# Shaping a nanobody interface on ribonuclease 3

The target is ribonuclease 3 from Armatimonas, a member of an enzyme family that cleaves double-stranded RNA. The binder is a 113-residue nanobody.

Target sequence: MPAFAKRWGFAPGSALLEQALTHRSAAPHPHSNERLEFLGDALLNVYVARLLMDALPDAAEGTLTLARASVVDRETQADAAQVLGVPELLRLDPGGQKMGLAQQTRLLSGAYEALVGALYQEAGEAVALAFVEATLAEPLQAVIQNPATKHPKSRLQEALQAQGRKKPEYRALDSGPQQEPVTVEVLCEGTLLGTGTGRALRAAERAAALDALAHLTDTPPGRML

Starting nanobody: EVQLVESGGGVVQPGGSLRLSCVASRIDISKNVMAWYRQTPGNQRDWLATIDFLGNAAYADSVKGRFTVSRDNAKNTVYLQMNSLRPEDTALYYCRDFQYGYWGQGTLVTVSS

This is the structural model for those sequences.
């Protein structure tokens, strides 16, 4: 039994915990996690909204909507799943395991939502809310401290759309020792817009988006939405 | 409804070769991960090979070097080329999609002297 599962009140041999950690490639409905993901998705949105309402009592609805979106996005959920050790716990088809598909954002975010749904059903709302607050503490703190700041990748996408251009594409320039730094280019329709580096892929992507934003003619650097 | 239909099974002598096909309908395999399994009577289905939508493949140790999985997205089809067949390869062979978990009906391969 994983340490987080005991901490948060999953019983030994919990069928709901097992289901939450079972991708549909490993077992069919009703033994796979997609129904728990469906429930957990709804609960996550409610719980994060409640936490933001309490933390930001004077924020306008538009600010709360943007803050919630950044906290519950798939990449944020996948990061939480990583911290919980989900890649090592997720049951997949053996080929998927060998190919490292347990590291994919969609699988990890789905499993995180399924864990929220499973914990709600096993231990109730108060425990599930506490689990969400604890496992998303860092992204929650970030948006509470800076609620008006949009994520740089979202800002770049919106700026390009305002110019009638397509979505940006990010590519890593894999180089050297594999650990650091990671270098990423951001392009729009094949045109290089910016570059960035970071200790991890997501940090490098954010840096590349910021670089691109600084160079757009219709969007001055440092302009906030 | 989604269908995965295997074909190409039959009787072959040890050391021989067969090529299995899995034709998908009402599911687009071009953005899917596809797998081959086999089953002998009284046993669980054993995983054999998986191919992702970029063409990368992984194999079980028991078939590595003898079996090759491939895909033809234009025909919505996945293949299993089986070489150097052994009597222990006798089984019902299934394909499966990773994303939704559908199974085919299976095709029988018999390897006997």
């Amino acid at each position: 039994m994983p340490a987080f599962a005991k901490r948060w009140g999953f019983a030994p041999g919990s069928a709901l915990l097992e289901q939450a950690l079972t991708h549909r490639s490993a077992a069919p409905h009703p033994h796979s996690n997609e129904r728990l993901e469906f429930l957990g998705d709804a609960l996550l949105n409610v719980y994060v909204a409640r936490l933001l309402m309490d933390a930001l009592p004077d924020a306008a609805e538009g600010t709360l909507t943007l803050a919630r979106a950044s906290v519950v996005d798939r990449e944020t959920q996948a990061d939480a799943a990583q911290v919980l050790g989900v890649p090592e716990l997720l049951r997949l088809d053996p080929g998927g395991q060998k190919m490292g598909l347990a590291q994919q954002t969609r699988l990890l975010s789905g499993a995180y939502e399924a864990l929220v749904g499973a914990l709600y059903q096993e231990a109730g709302e108060a425990v599930a809310l506490a689990f969400v607050e604890a496992t998303l503490a860092e992204p929650l703190q970030a948006v509470i401290q800076n609620p008006a700041t949009k994520h740089p990748k979202s800002r770049l996408q919106e700026a390009l759309q305002a110019q009638g251009r397509k979505k940006p594409e990010y590519r890593a320039l894999d180089s050297g020792p594999q650990q650091e730094p990671v270098t990423v280019e951001v392009l729009c329709e094949g045109t290089l817009l910016g570059t960035g580096t970071g200790r991890a892929l997501r940090a490098a992507e954010r840096a590349a988006a910021l670089d691109a934003l600084a160079h757009l003619t219709d969007t001055p650097p440092g302009r906030m939405l | 409804e989604v269908q995965l239909v295997e074909s190409g099974g039959g009787v072959v002598q040890p050391g021989g070769s067969l090529r299995l096909s899995c034709v998908a309908s009402r599911i687009d395999i071009s953005k899917n991960v596809m797998a081959w399994y086999r089953q002998t009577p009284g046993n669980q289905r054993d995983w054999l090979a998986t191919i992702d939508f970029l063409g990368n493949a992984a194999y079980a140790d028991s078939v590595k070097g003898r079996f090759t999985v491939s895909r033809d997205n234009a025909k919505n089809t996945v293949y299993l080329q089986m070489n150097s067949l052994r009597p222990e390869d006798t089984a019902l062979y299934y394909c499966r999609d990773f994303q939704y978990g559908y199974w085919g009906q299976g095709t029988l391969v018999t390897v006997s002297s």

The site combines the target's H23–S25 loop with a stretch of loops and helices running from L92 to L107. Numbering is sequential along each chain and follows no antibody scheme.

Every structure and binding effect described here is computed, not measured. Each design makes one or more substitutions in the incumbent, the best design up to that point, and is compared with it.

## F98I

The F98I design is predicted to bind worse than the starting nanobody, which remains the incumbent. In CDR3, the F98 ring lies against target H23, S25, L92, D93, L101 and L107. With isoleucine, no reliable pose emerges. A smaller, branched side chain probably cannot span these two parts of the site as a flat ring does.

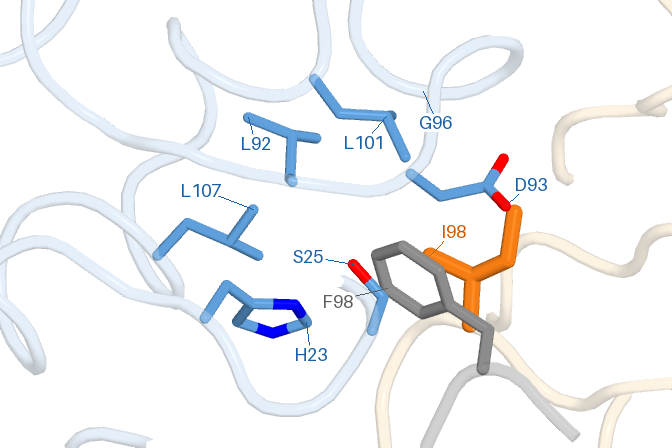
F98I beside target H23, S25, L92, D93, L101 and L107, with the old side chain gray, the new one orange and target residues blue, as in all the close-ups. In every panel, a dashed line is a polar contact in that particular model; only those that persist from model to model count as bonds in the text.

## V33I

Swapping in V33I makes the nanobody a stronger predicted binder, and this design becomes the incumbent. Both side chains at this CDR1 position touch target L101, and isoleucine's extra carbon may fit the leucine more snugly. Elsewhere, binder D61 gains a salt bridge with target K98, while binder T50 loses its hydrogen bond to target D93 and its contact with G95. The benefit may therefore not be purely local.

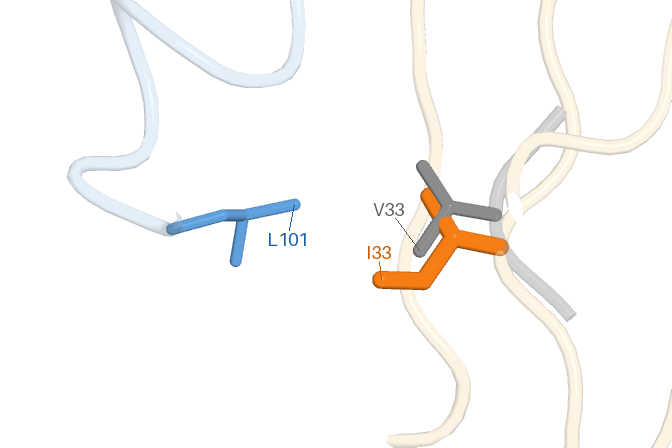
V33I next to target L101.

## R96L

Modeling suggests that R96L costs a great deal of affinity, so it is dropped. R96, in CDR3, hydrogen-bonds to the backbone of target R24 and S25 and rests against S25. The leucine design cannot be placed with confidence. A likely reason is that a greasy side chain suits this polar spot poorly, covering backbone groups without offering them a partner.

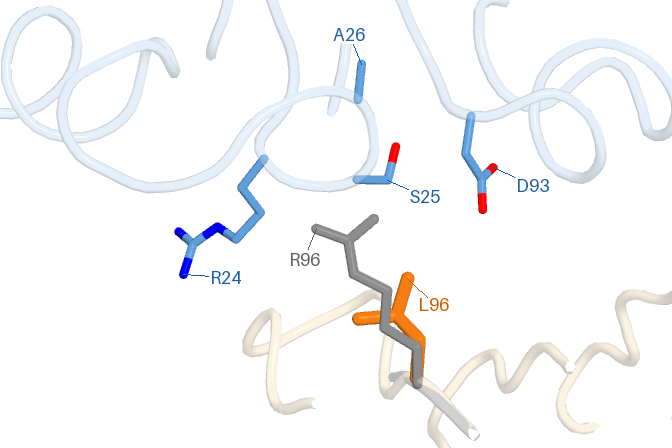
R96L laid onto the earlier design's pose, with target R24, S25, A26 and D93.

## Q99D

Against the incumbent, Q99D is predicted to bind far better, and it is carried forward. Q99, in CDR3, makes a backbone hydrogen bond to target R24, whereas aspartate forms a salt bridge with target R106. Binder Y100 also gains a backbone hydrogen bond to R24, and binder F98 now touches target G96. Pairing an acid with the arginine plausibly anchors the loop and helps its neighbors settle.

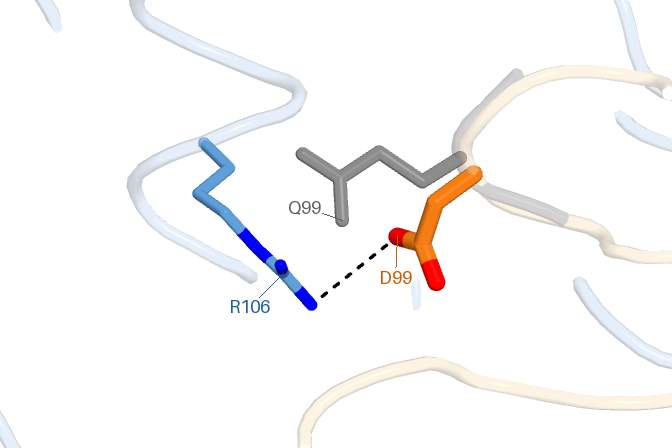
Q99D and target R106, with the old binder laid onto the new pose.

## N56D + F98Y

Introducing N56D + F98Y yields a weaker predicted binder, and neither substitution is kept. Position 56, in CDR2, only grazes target M99 before and after. Y98 gains a hydrogen bond to target S25 but gives up the phenylalanine's contacts with D93, G96 and L107, and binder R96 loses its bond to the S25 backbone. The hydroxyl may pull the ring out of place, though the two substitutions' effects cannot be separated.

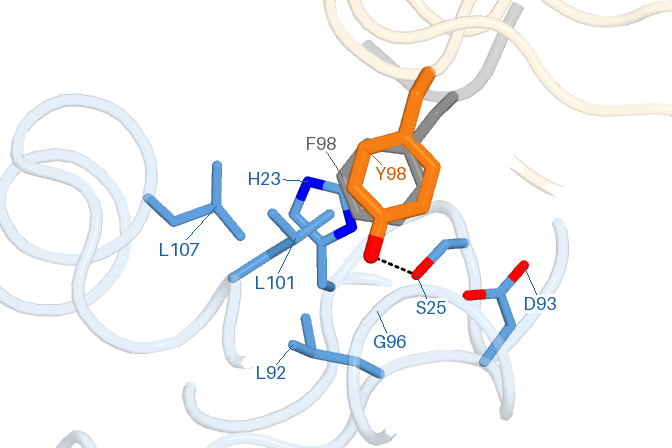
F98Y among target H23, S25, L92, D93, G96, L101 and L107.

## G101S

With G101S, the modeled affinity is about unchanged, and the incumbent stays. Glycine and serine at this CDR3 position both just brush target R24. Binder D99 gains a hydrogen bond to target H23, while binder Y100 loses its backbone bond to R24, a trade that may roughly cancel.

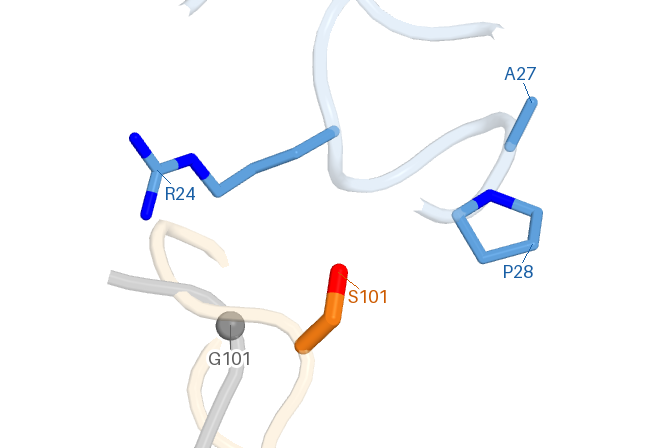
G101S near target R24, A27 and P28.

## I33W

The I33W design is judged far worse in predicted binding and is set aside. Isoleucine touches only target L101, while tryptophan reaches H23, S25, L92, L101 and L107. Binder T50 regains target G95, but binder F98 loses G96 and L107. The bulky indole seems to compete for the surface F98 occupies, showing how a residue can add contacts at a neighbor's expense.

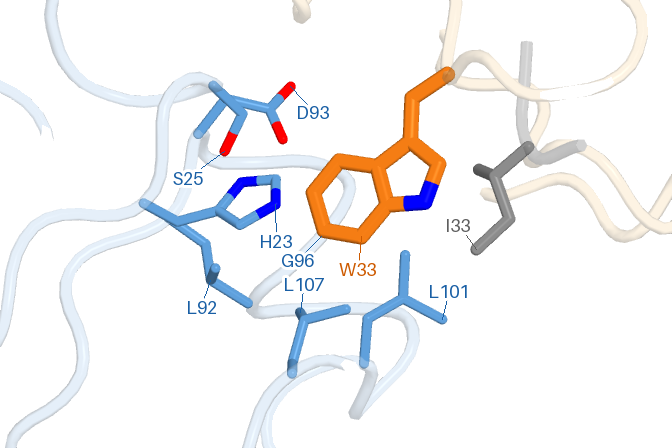
I33W among target H23, S25, L92, D93, G96, L101 and L107.

## D52F + F98S

Swapping in D52F + F98S leaves a far weaker predicted binder, so the incumbent stands. D52, in CDR2, lies against target M99, and F98 bridges the two parts of the site. The new design has no dependable pose. Serine removes nearly all of the ring's packing surface, a plausible cause given F98I, but the added bulk at 52 could also contribute.

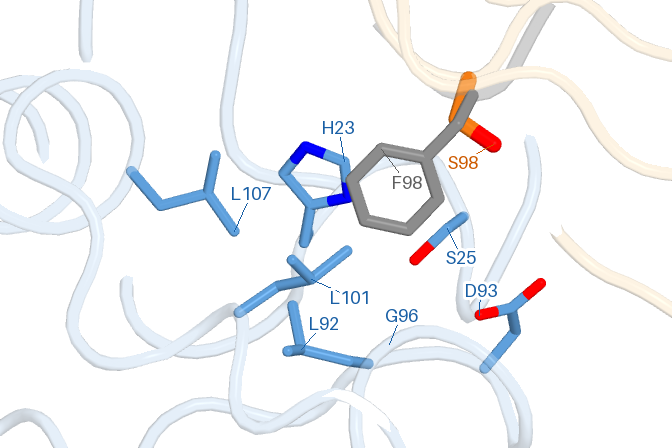
F98S laid onto the earlier design's pose, with target H23, S25, L92, D93, G96, L101 and L107.

## A58Q

Modeling points to a large loss of affinity with A58Q, which is not kept. The small CDR2 alanine sits against target M99, and with glutamine the pose becomes uncertain. A long side chain ending in a polar amide may be hard to accommodate against the methionine's nonpolar surface.

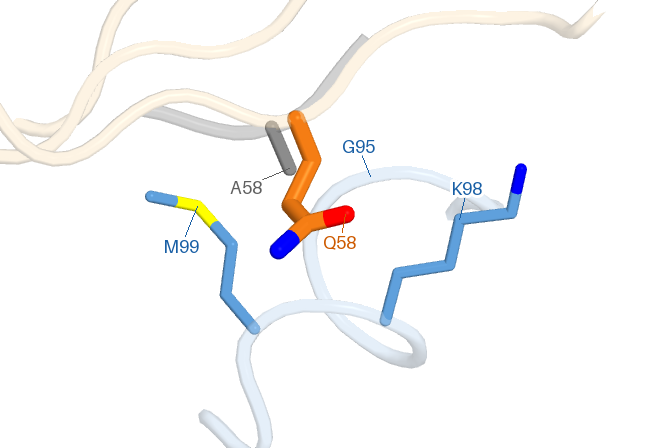
A58Q near target G95, K98 and M99.

## I33K

Compared with the incumbent, I33K is predicted to bind far worse and is discarded. I33 makes a hydrophobic contact with target L101, whereas the lysine design finds no convincing pose. Lysine presumably puts a charge where a compact nonpolar group fits, and the positive target R106 nearby could add to the penalty.

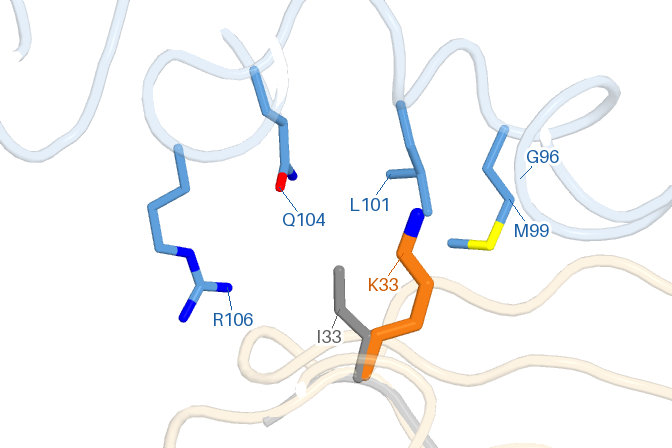
I33K laid onto the earlier design's pose, with target G96, M99, L101, Q104 and R106.

## F53P + A58V

Introducing F53P + A58V gives a stronger predicted binder, and the pair enters the incumbent. Both positions are in CDR2. Neither phenylalanine nor proline at 53 contacts the target consistently. Valine at 58 extends alanine's contact with target M99 to G95 and K98, and binder T50 also picks up G95.

A modest increase in nonpolar bulk may fill this spot better. Proline could also alter the loop's shape, however, so the credit belongs to the pair.

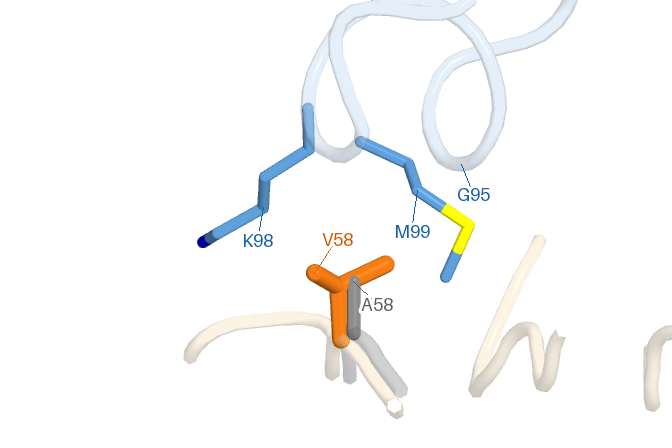
A58V against target G95, K98 and M99.

## R96E

With R96E, the modeled affinity falls sharply, and the incumbent is unchanged. Arginine's hydrogen bonds to the backbone of target R24 and S25 disappear, and glutamate sits close to the negative target D93. Binder Y100 also loses its backbone bond to R24. Repulsion between the two acids is a likely cause.

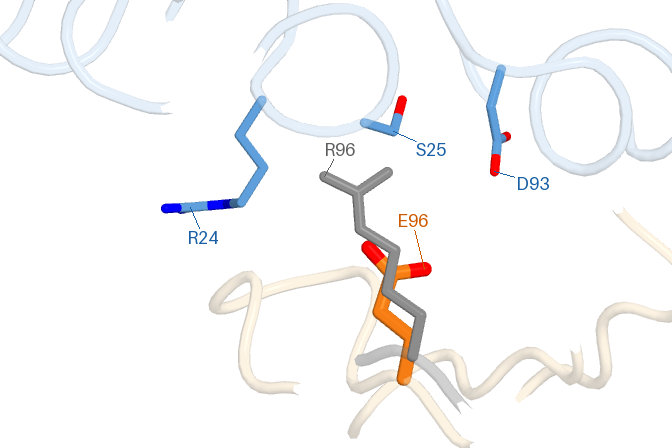
R96E near target R24, S25 and D93.

## I33K + F98Y

The I33K + F98Y design is predicted to bind far worse and goes no further. K33 still touches target L101 but brings its charge close to target R106. Y98 hydrogen-bonds to target S25 while losing D93 and L107. Binder R96 also lets go of S25, and binder T50 of G95.

I33K alone carried a large predicted penalty in the previous incumbent, so it may be enough to explain this result. Tyrosine's own share remains unknown.

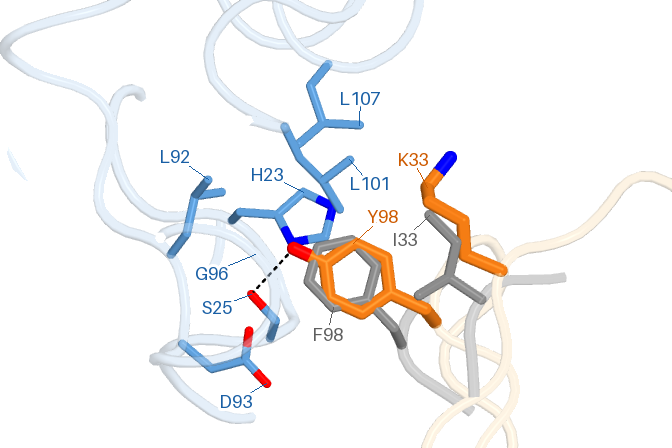
F98Y and I33K with target H23, S25, L92, D93, G96, L101 and L107.

## R96N

Swapping in R96N leaves a binder of about equal predicted strength, and the incumbent keeps its arginine. Asparagine makes no lasting target contact, giving up the hydrogen bonds to the R24 and S25 backbone at little apparent cost. Those bonds thus look dispensable. Leucine and glutamate probably suffer more from what they introduce, a nonpolar group or a negative charge, than from what they remove.

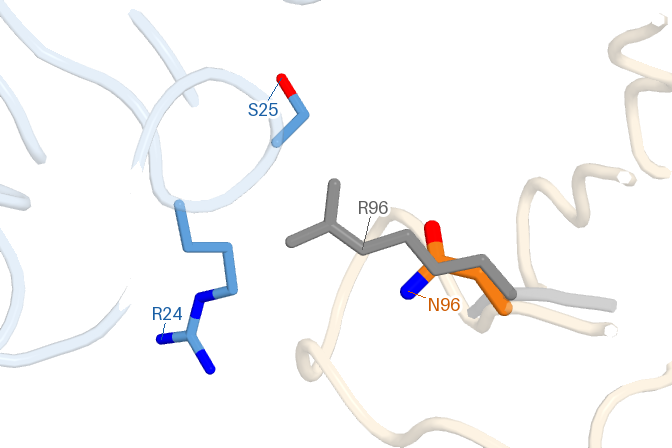
R96N near target R24 and S25.

## I51V

Modeling suggests that the nanobody retains its affinity with I51V, and the substitution is not adopted. This CDR2 position has only a glancing contact with target M99 in either form, so trimming one carbon seems to matter little.

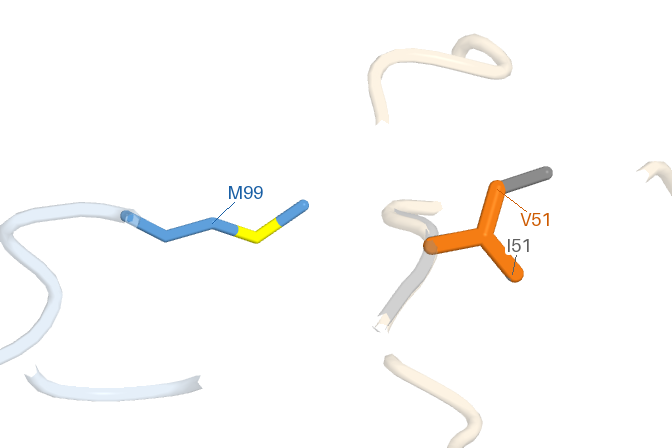
I51V near target M99.

## T50I

Set against the incumbent, T50I is predicted to bind far worse, so threonine stays. Both residues at this CDR2 position contact target G95 and M99, but with isoleucine, binder V58 loses G95 and binder F98 loses target L107. The larger side chain may wedge the surfaces apart, although these small contact changes do not fully explain so large a drop.

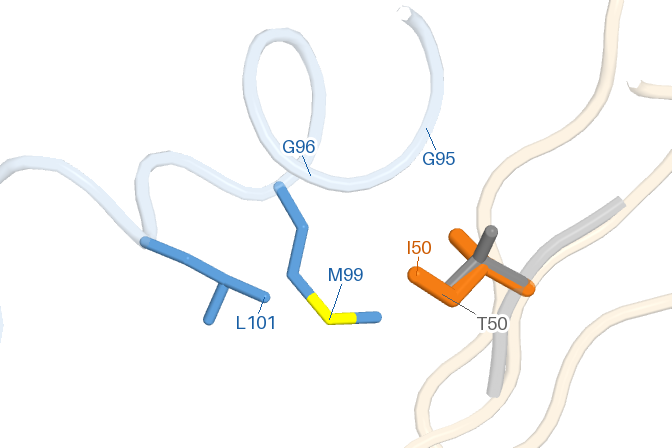
T50I beside target G95, G96, M99 and L101.

## D52V + V58I

Introducing D52V + V58I produces a far weaker predicted binder, and neither substitution is kept. In the incumbent, D52 touches target M99, and V58 fits against G95, K98 and M99. The new design cannot be positioned reliably. Isoleucine may overfill the space at 58, or the loop may need its aspartate at 52; the pair cannot distinguish these explanations.

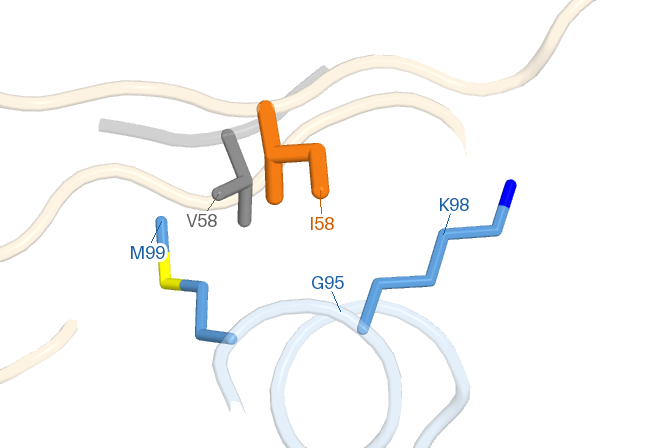
V58I near target G95, K98 and M99.

## The final design

The best design carries V33I + F53P + A58V + Q99D. It is predicted to bind far better than the starting nanobody, with a confidently modeled interface.

Final nanobody: EVQLVESGGGVVQPGGSLRLSCVASRIDISKNIMAWYRQTPGNQRDWLATIDPLGNAVYADSVKGRFTVSRDNAKNTVYLQMNSLRPEDTALYYCRDFDYGYWGQGTLVTVSS

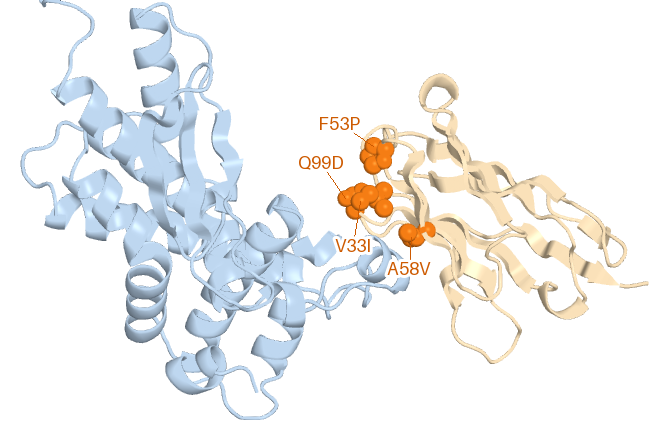
The final complex, with the target pale blue, the binder pale orange and the side chains that differ from the start as orange spheres.

## What this target wants from a binder

The predictions favor a phenylalanine at binder position 98, spanning the target's H23–S25 loop and the L101 and L107 surface, with a medium-sized aliphatic residue, isoleucine, beside it at 33. They strongly favor aspartate at 99 to pair with target R106, while the backbone at binder positions 99 and 100 hydrogen-bonds to target R24.

Against target G95, K98 and M99, compact side chains fare best: threonine at binder position 50 and valine at 58, the latter tested together with proline at 53. Binder D52 also touches M99. Both designs replacing it with a hydrophobic residue are predicted to bind far worse, though each carries another substitution.

The remaining modeled contacts come from positions left untested. Binder Y37 hydrogen-bonds to target D93, and W47 lies against target P94, G95 and K98. That lysine is also held by the binder's Y59 backbone and D61 salt bridge.

At binder position 96, the predictions favor a polar, nonacidic residue, with arginine and asparagine about equal. They argue against leucine or glutamate there, tryptophan or lysine at 33, isoleucine at 50 or 98, and glutamine at 58. Overall, they favor matched charges and modest gains in packing that leave F98 undisturbed.